The target was a sensor histidine kinase from Staphylococcus aureus, possibly a single domain of the full protein. The site was a largely hydrophobic face formed by its helices, bordered by the exposed edge of a beta sheet.

Target sequence: MHQVKTPITASKLLLEDPDEHVISNVRNEVLQIDNYTNLALNYLKLMNQKTYMVFMEVSVDELIRPLIKRYAIQFIHHQTKLHYEKSEAVILTDAKWASIMIEQILNNELKYARGKDVWITFDENTKKLSIRDNGIGI

The starting design was a minibinder of 77 residues: DDEVLLVIEDQLGPNRRVRIVYERVGGIQVFTIDYIDDDDDPKLSVRVTKGPDESPAEFFIRFLRKLDDFLDEVRAL

Predicted starting complex, target first:
């Protein structure tokens, strides 16, 4: 998957025909490169270490909040309103693996939720993490 | 033995959602990815079952690849 190549190409095109928004748009493409690079490094770490999943009690808030913080600038740039309902719940999971999976969903939201709202909620009764946007699938 | 370990739902619109279920079924680790629209039955479904000789990392990476492709595919519908 050449996911890093697209934002590099987009940055080159933006710089060849700049408009009043070029700095902001190039910054967003650089953040996308950073996100994909970090995901690729996480994949390599998993492959090299042959790490077993370690299920332990993980605070849902402690799992989600760092991801929101990491992606905050990109959501603001996309004019996407992020609605996070803080949860005091604890789940049994591997925090590293769950974090990577949620990050993949968030990257997909960034592709498709420009100018929209995104909700992140956790239902303690069903143990369901929900990520919702008000987008109309295209 | 049968235990749902994690459910993540990505709601793409009022009547469109992707449900990811990570569970243990008879001691076997399984990810299920369902695309669900207007009715209750999945329109698209991918099941990723951990093989007995597959490491947990290999299993998870295989699931992540399928999830990425699945999410992009349903967004294009």
């Amino acid at each position: 998957m050449h996911q890093v190549k697209t934002p590099i190409t987009a940055s080159k095109l933006l710089l060849e025909d700049p408009d009043e928004h070029v700095i902001s748009n190039v910054r967003n493409e650089v953040l996308q490169i950073d996100n994909y690079t970090n995901l690729a490094l996480n994949y390599l770490k998993l492959m090299n270490q042959k790490t077993y999943m370690v299920f332990m009690e993980v605070s849902v808030d402690e799992l989600i909040r760092p991801l929101i913080k990491r992606y905050a600038i990109q959501f603001i740039h996309h004019q996407t309103k992020l609605h996070y309902e803080k949860s005091e719940a604890v789940i049994l999971t591997d925090a590293k693996w769950a974090s990577i999976m949620i990050e993949q969903i968030l990257n997909n939201e960034l592709k498709y939720a420009r100018g929209k709202d995104v909700w992140i909620t956790f239902d303690e009764n069903t143990k369901k993490l929900s990520i919702r946007d008000n987008g109309i699938g295209i | 033995d049968d235990e749902v370990l994690l459910v993540i739902e990505d709601q793409l619109g009022p009547n469109r959602r992707v449900r990811i279920v990570y569970e243990r079924v008879g001691g076997i680790q399984v990810f299920t990815i369902d695309y669900i629209d207007d009715d209750d039955d999945p329109k698209l479904s991918v099941r990723v079952t951990k093989g007995p000789d597959e490491s947990p990392a290999e299993f998870f990476i295989r699931f992540l690849r399928k999830l990425d492709d699945f999410l992009d595919e349903v967004r294009a519908l």

All structures and outcomes here came from computation, and no affinity was measured.

The binder's first strand paired with the target's backbone at Leu129, Ile131 and Asp133. Its helix lay across the target's Trp97, Ile100, Met101 and Ile105, ending near the charged Glu109 and Lys111. Each candidate was made by editing the best design so far and was compared with it.

The first candidate changed leucine 5 to methionine and aspartate 69 to glutamate. Leu5, on the first strand, had grazed the target's Phe55 and Leu92, while Asp69, on the helix, had no lasting contact. Predicted affinity held level, and the edits were dropped. Met5 packed against Phe55, apparently to little benefit, and Glu69 found no partner.

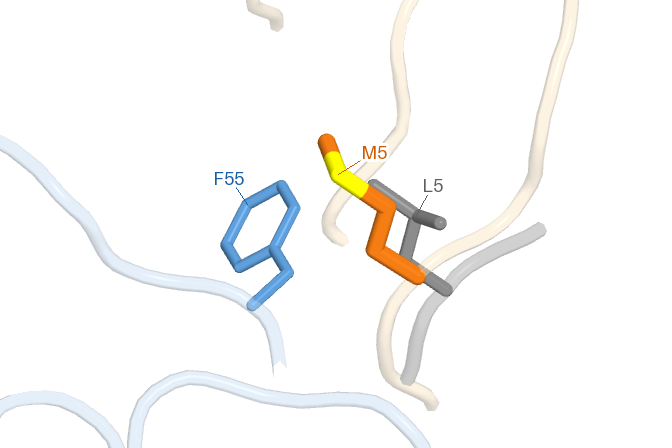
Leucine 5 to methionine near the target's Phe55, with the old side chain gray, the new one orange and target residues blue. Here and below, any dashes link polar atoms that lie close in one sampled model; the description keeps to bonds found in a majority of the models.

Alanine 57 to leucine was paired with leucine 64 to phenylalanine, both in the helix. Ala57 had brushed the target's Leu46, Thr51 and Trp97. Leu64 had nestled among its Tyr43, Ile100, Met101 and Gln104. Predicted affinity fell, and the model could not place the binder reliably. Either larger side chain might have crowded the helix off the target.

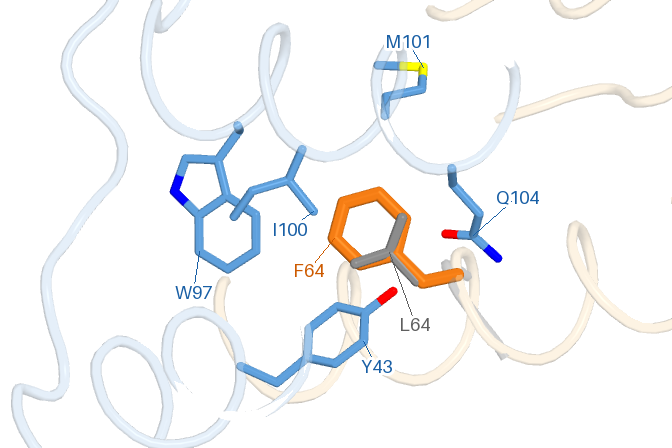
Leucine 64 to phenylalanine among the target's Tyr43, Ile100, Met101 and Gln104.

Next came leucine 12 to methionine and aspartate 68 to glutamine. Leu12, ending the first strand, had only skimmed the target's Asp133, and Asp68, in the helix, had hydrogen-bonded to the target's Gln3. Predicted affinity rose, making this the best design so far. Met12 stayed peripheral, while Gln68 kept the hydrogen bond and added packing against Gln3. The longer, neutral amide may have fitted better, though the pair did not separate the two effects.

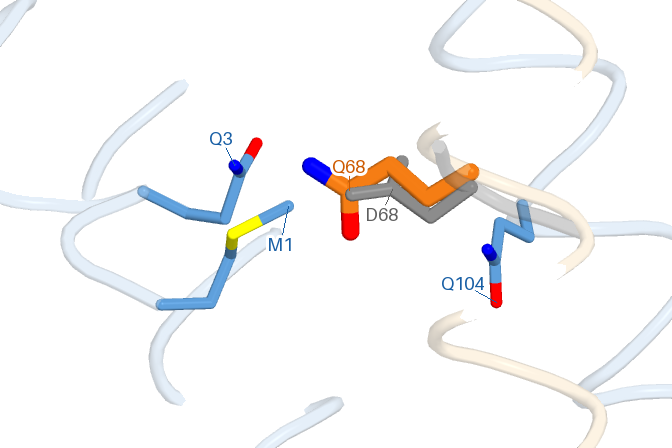
Aspartate 68 to glutamine beside the target's Gln3 and Gln104.

Alanine 57 to glutamine was tried alone, where the small side chain had rested on the target's Leu46. By the model, this candidate was about as likely to bind, and it was set aside. Gln57 hydrogen-bonded to the Leu46 backbone and touched Trp97, but contacts along the first strand were both gained and lost, perhaps cancelling any benefit. The position evidently had room for a longer, flexible residue.

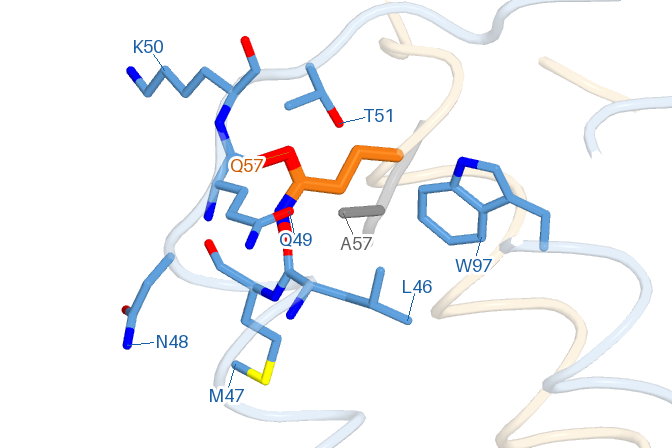
Alanine 57 to glutamine near the target's Leu46 and Trp97.

Another candidate combined isoleucine 8 to arginine with phenylalanine 63 to isoleucine. Ile8, on the first strand, had packed against the target's Met101 and Leu129, and Phe63 had met the same methionine from the helix. Predicted affinity fell steeply, and no dependable complex emerged. Burying arginine's charge among hydrophobic residues would be costly, and removing the aromatic ring could also have left a gap.

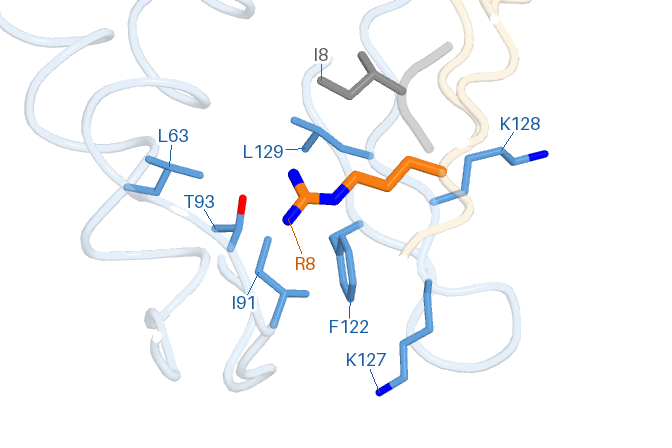
Isoleucine 8 to arginine, overlaid on the earlier design's pose, near the target's Ile91, Phe122 and Leu129.

Glutamate 9 to valine came with leucine 64 to tyrosine. Glu9 had formed a salt bridge with the target's Lys128 and backbone hydrogen bonds with Leu129 and Ile131. Leu64 had sat among the target's Tyr43, Ile100, Met101 and Gln104. The model judged this candidate less likely to bind. Val9 preserved the strand pairing but not the salt bridge, and Tyr64 lost touch with Met101. Either loss could have mattered, though both rings tried at position 64 had now appeared in poorer designs.

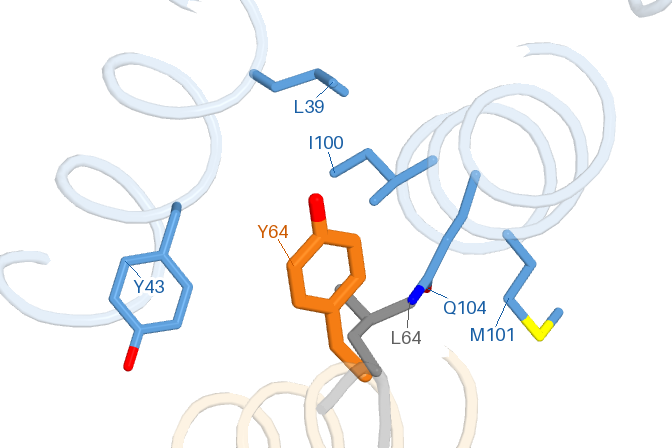
Leucine 64 to tyrosine beside the target's Tyr43, Ile100, Met101 and Gln104.

Tyrosine 22 to phenylalanine was joined by leucine 71 to asparagine. Tyr22, on the second strand, had leaned on the target's Met53 and Phe55, and Leu71, in the helix, on its Ile105 and Asn108. Predicted affinity went down. Phe22 retained only Phe55, and Asn71 hardly reached Asn108. A short polar residue plausibly made a poor replacement for leucine's packing, although the ring edit might have contributed.

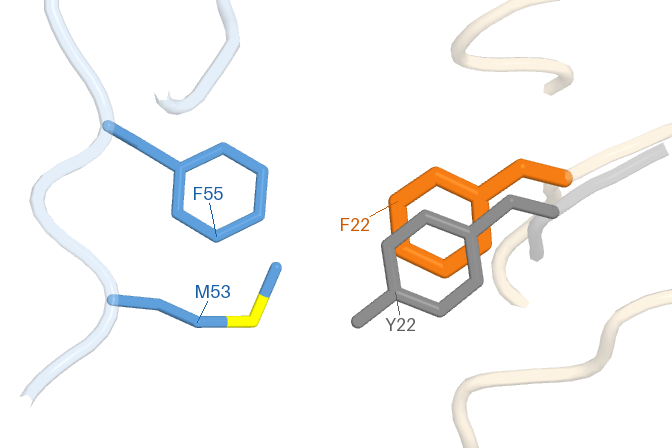
Tyrosine 22 to phenylalanine near the target's Met53 and Phe55.

Valine 7 to isoleucine altered a first-strand residue that had lain against the target's Lys128 and paired with the Leu129 backbone. Predicted affinity was essentially unchanged. Ile7 made the same contacts, so its extra carbon seemed to add nothing.

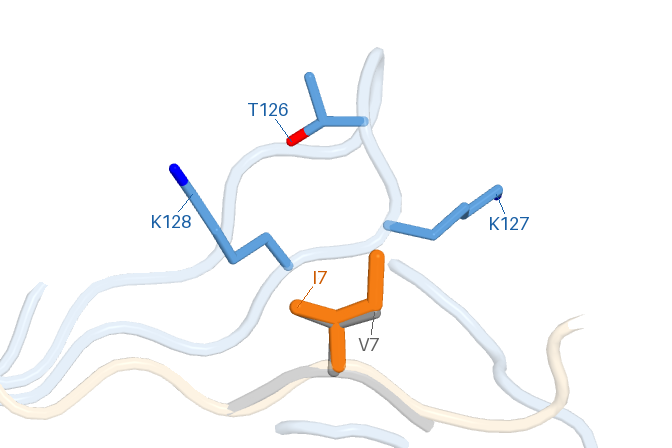
Valine 7 to isoleucine beside the target's Lys127 and Lys128.

Valine 7 to leucine revisited that residue and its contacts with the target's Lys128 and Leu129. Again predicted affinity stayed put, and valine was retained. Leu7 reproduced both interactions, suggesting that the backbone mattered more here than the shape of the aliphatic side chain.

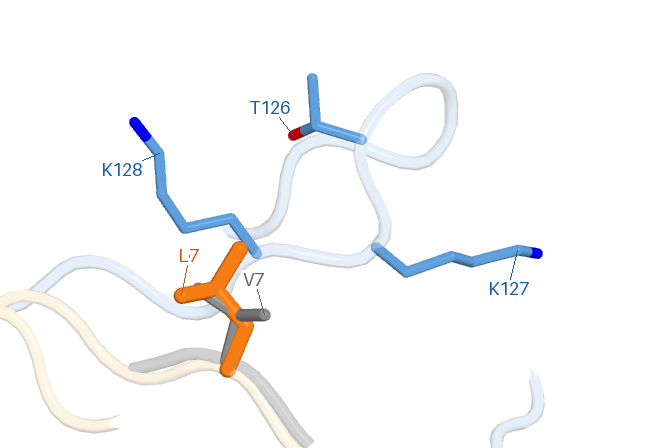
Valine 7 to leucine beside the target's Lys127 and Lys128.

Farther along the strand, a candidate changed aspartate 10 to leucine. Asp10 had touched the target's Ile105 while sitting close to its acidic Glu109 and Asp133. The model found the candidate more likely to bind, and it became the best design so far. Leu10 packed against both Ile105 and Ile131. The edit probably relieved charge repulsion while supplying a hydrophobic partner for the isoleucines, outweighing contacts lost by the binder's Leu71 and Asp72.

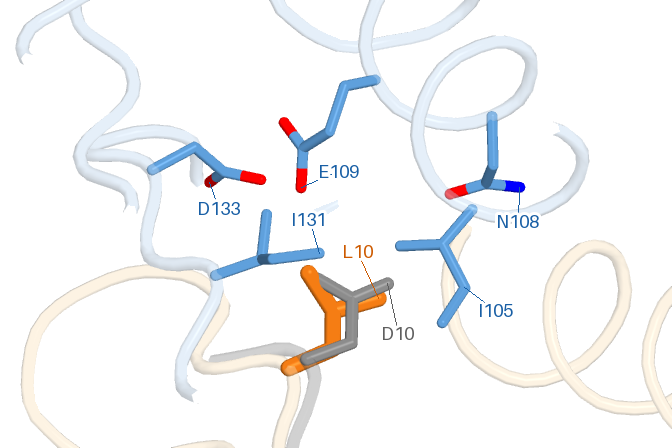
Aspartate 10 to leucine among the target's Ile105, Glu109, Ile131 and Asp133.

Glutamate 9 to glycine was combined with arginine 75 to leucine. Glu9 had paired its charge with the target's Lys128. Arg75, near the helix end, had formed salt bridges with the target's Glu109 and Asp133, hydrogen-bonded to Asn108 and rested on Tyr112. Predicted affinity dropped. Gly9 kept only the backbone pairing and Leu75 only the Tyr112 contact, and the binder's Asp72 also lost its salt bridge to the target's Lys111. Lost charge pairing was a likely cause, though glycine could also have loosened the strand.

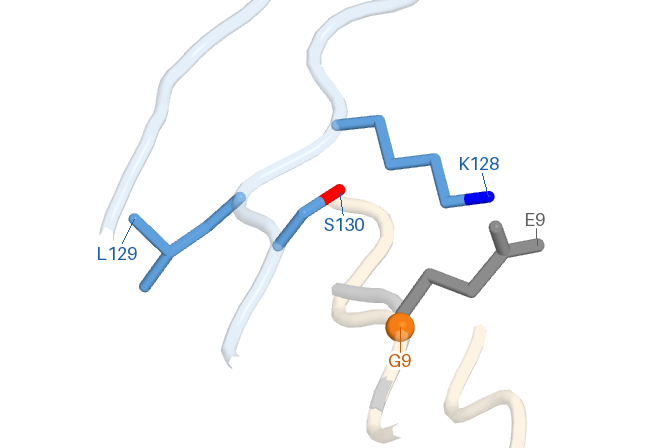
Glutamate 9 to glycine beside the target's Lys128, Leu129 and Ser130.

Tyrosine 22 to histidine changed a ring that by then packed only against the target's Phe55. Predicted affinity rose, and the edit was carried forward. His22 kept that contact. Elsewhere, the binder's Val4 and Val7 gained hydrogen bonds to the target's Lys127 and its Ile8 reached Ile105, while its Gln68 lost the bond to Gln3. The smaller, more polar ring may have let the sheet settle differently, but its own contacts did not explain the gain.

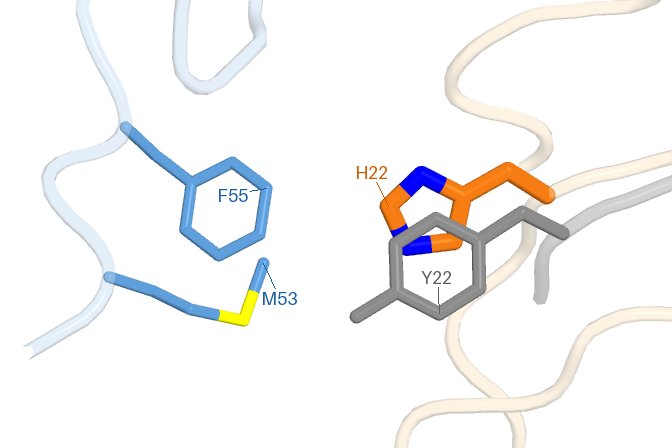
Tyrosine 22 to histidine near the target's Met53 and Phe55.

Methionine 12 to leucine restored the original residue where Met12 had only grazed the target's Asp133. Predicted affinity showed no real change, so methionine stayed. Leu12 was equally marginal. This hinted that Gln68 had driven the earlier paired gain, though the surrounding design had since changed.

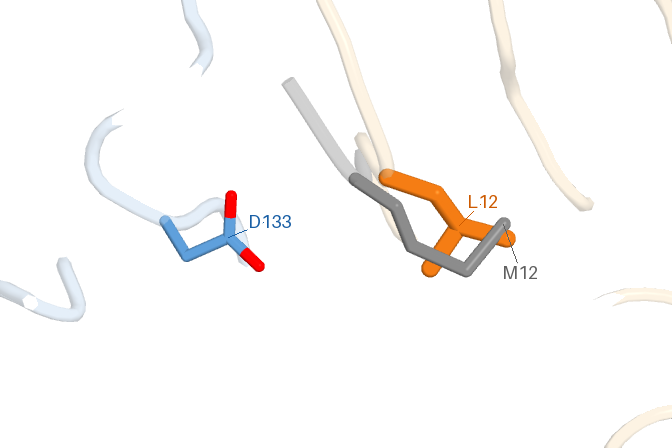
Methionine 12 to leucine beside the target's Asp133.

Two neighbors on the first strand changed together, leucine 5 to phenylalanine and leucine 6 to aspartate. Leu5 had packed against the target's Phe55, while Leu6 made only glancing contact with its Ile91, Met101, Phe122 and Lys127. By the model, the candidate was more likely to bind, and it took over as the best design so far. Phe5 spanned Phe55 and Leu92, and Asp6 hydrogen-bonded to Thr93 and touched Met101, although the recent backbone bonds to Lys127 disappeared. Broader packing and a new polar anchor could each have helped.

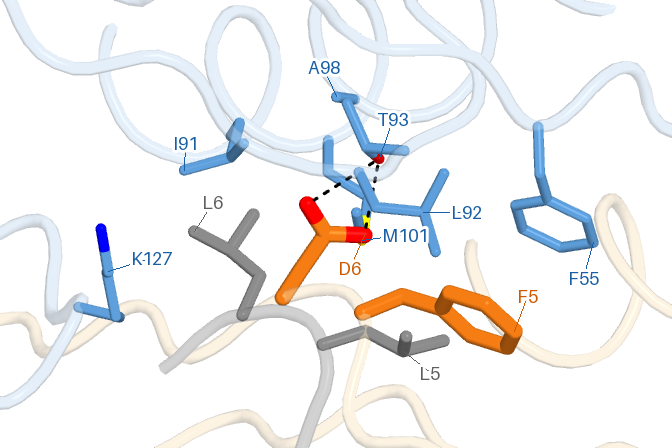
Leucine 5 to phenylalanine and leucine 6 to aspartate near the target's Phe55, Leu92, Thr93 and Met101.

Leucine 71 to proline replaced a helix residue that had lain against the target's Asn108. Predicted affinity declined. Pro71 touched Tyr112 instead, and the binder's Gly13 lost its backbone bond to the target's Asp133. Proline lacks the amide hydrogen a helix relies on and probably distorted this one. Like asparagine before it, it also offered less hydrophobic reach than leucine.

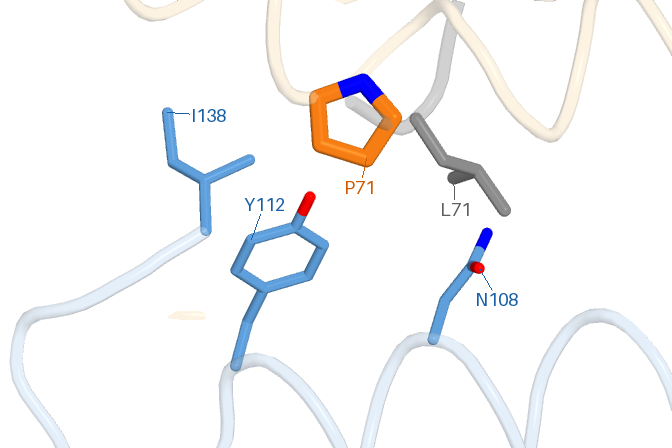
Leucine 71 to proline near the target's Asn108 and Tyr112.

Isoleucine 20 to valine shortened a second-strand residue that had touched the target's Ile105. The candidate was neither more nor less likely to bind in the model, and it was not kept. Val20 merely brushed Met101, so the Ile105 contact appeared dispensable. The binder's Asp72 and Arg75 also each lost a salt bridge without evident cost.

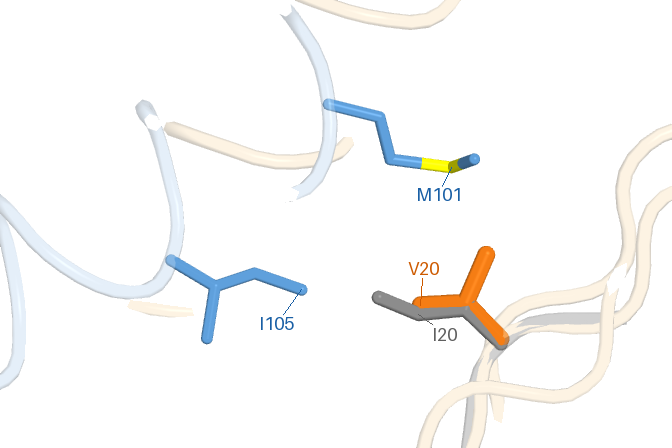
Isoleucine 20 to valine near the target's Met101 and Ile105.

Phenylalanine 60 to histidine edited a helix residue that had packed against the target's Leu46, Trp97 and Ile100. Predicted affinity remained about level, and phenylalanine stayed. His60 held on to Trp97 and picked up Met53 as nearby contacts rearranged. A flat ring of either kind seemed able to serve here.

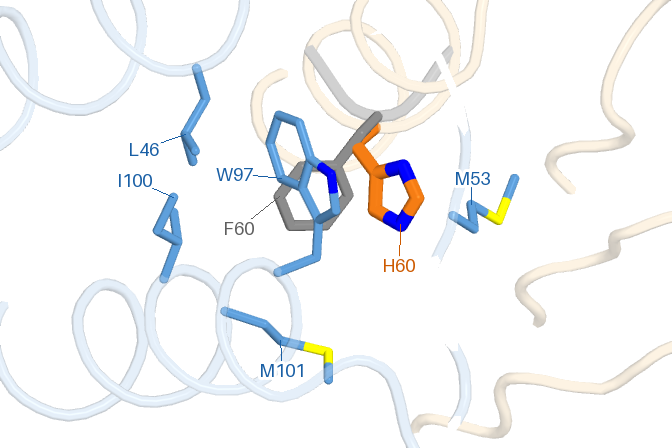
Phenylalanine 60 to histidine among the target's Leu46, Met53, Trp97 and Ile100.

The best design overall was the candidate that introduced Phe5 and Asp6, which also carried Leu10, Met12, His22 and Gln68. Its predicted affinity was far above that of the start, and its interface was modelled with confidence.

Final sequence: DDEVFDVIELQMGPNRRVRIVHERVGGIQVFTIDYIDDDDDPKLSVRVTKGPDESPAEFFIRFLRKLQDFLDEVRAL

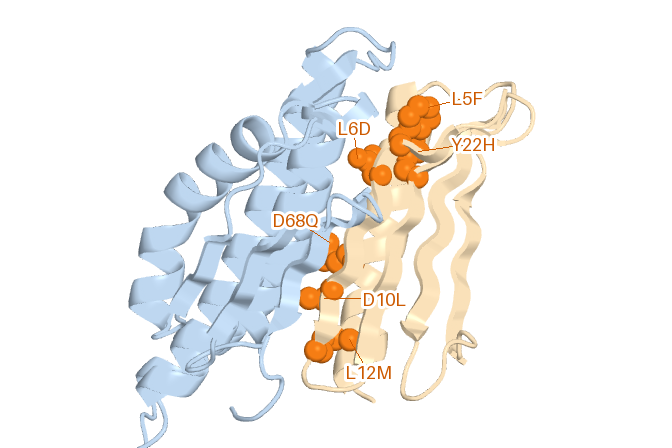
The final complex, with the target pale blue, the binder pale orange and side chains that differ from the start shown as orange spheres.

Overall, the predictions favored a binder strand paired with the target's Leu129, Ile131 and Asp133, next to a helix covering the hydrophobic face around Trp97 and Met101. The clearest single-edit preferences were leucine at binder position 10, against the target's isoleucines, and histidine at 22, beside its Phe55. Phenylalanine at 5 and aspartate at 6 were favored as a pair, reaching the target's Phe55, Leu92 and Thr93. The best design also kept hydrophobic side chains at 8, 63, 64 and 71, a ring at 60, and Glu9 and Arg75 opposite complementary target charges. Binder positions 7, 12 and 20 tolerated conservative swaps.

The predictions argued against an acid at binder position 10, near the target's Glu109 and Asp133, and against proline at 71. Less certainly, since the evidence came from paired edits, they disfavored a buried charge at 8, an aromatic ring at 64, a smaller residue at 63 or 71, and removal of the charges at 9 and 75.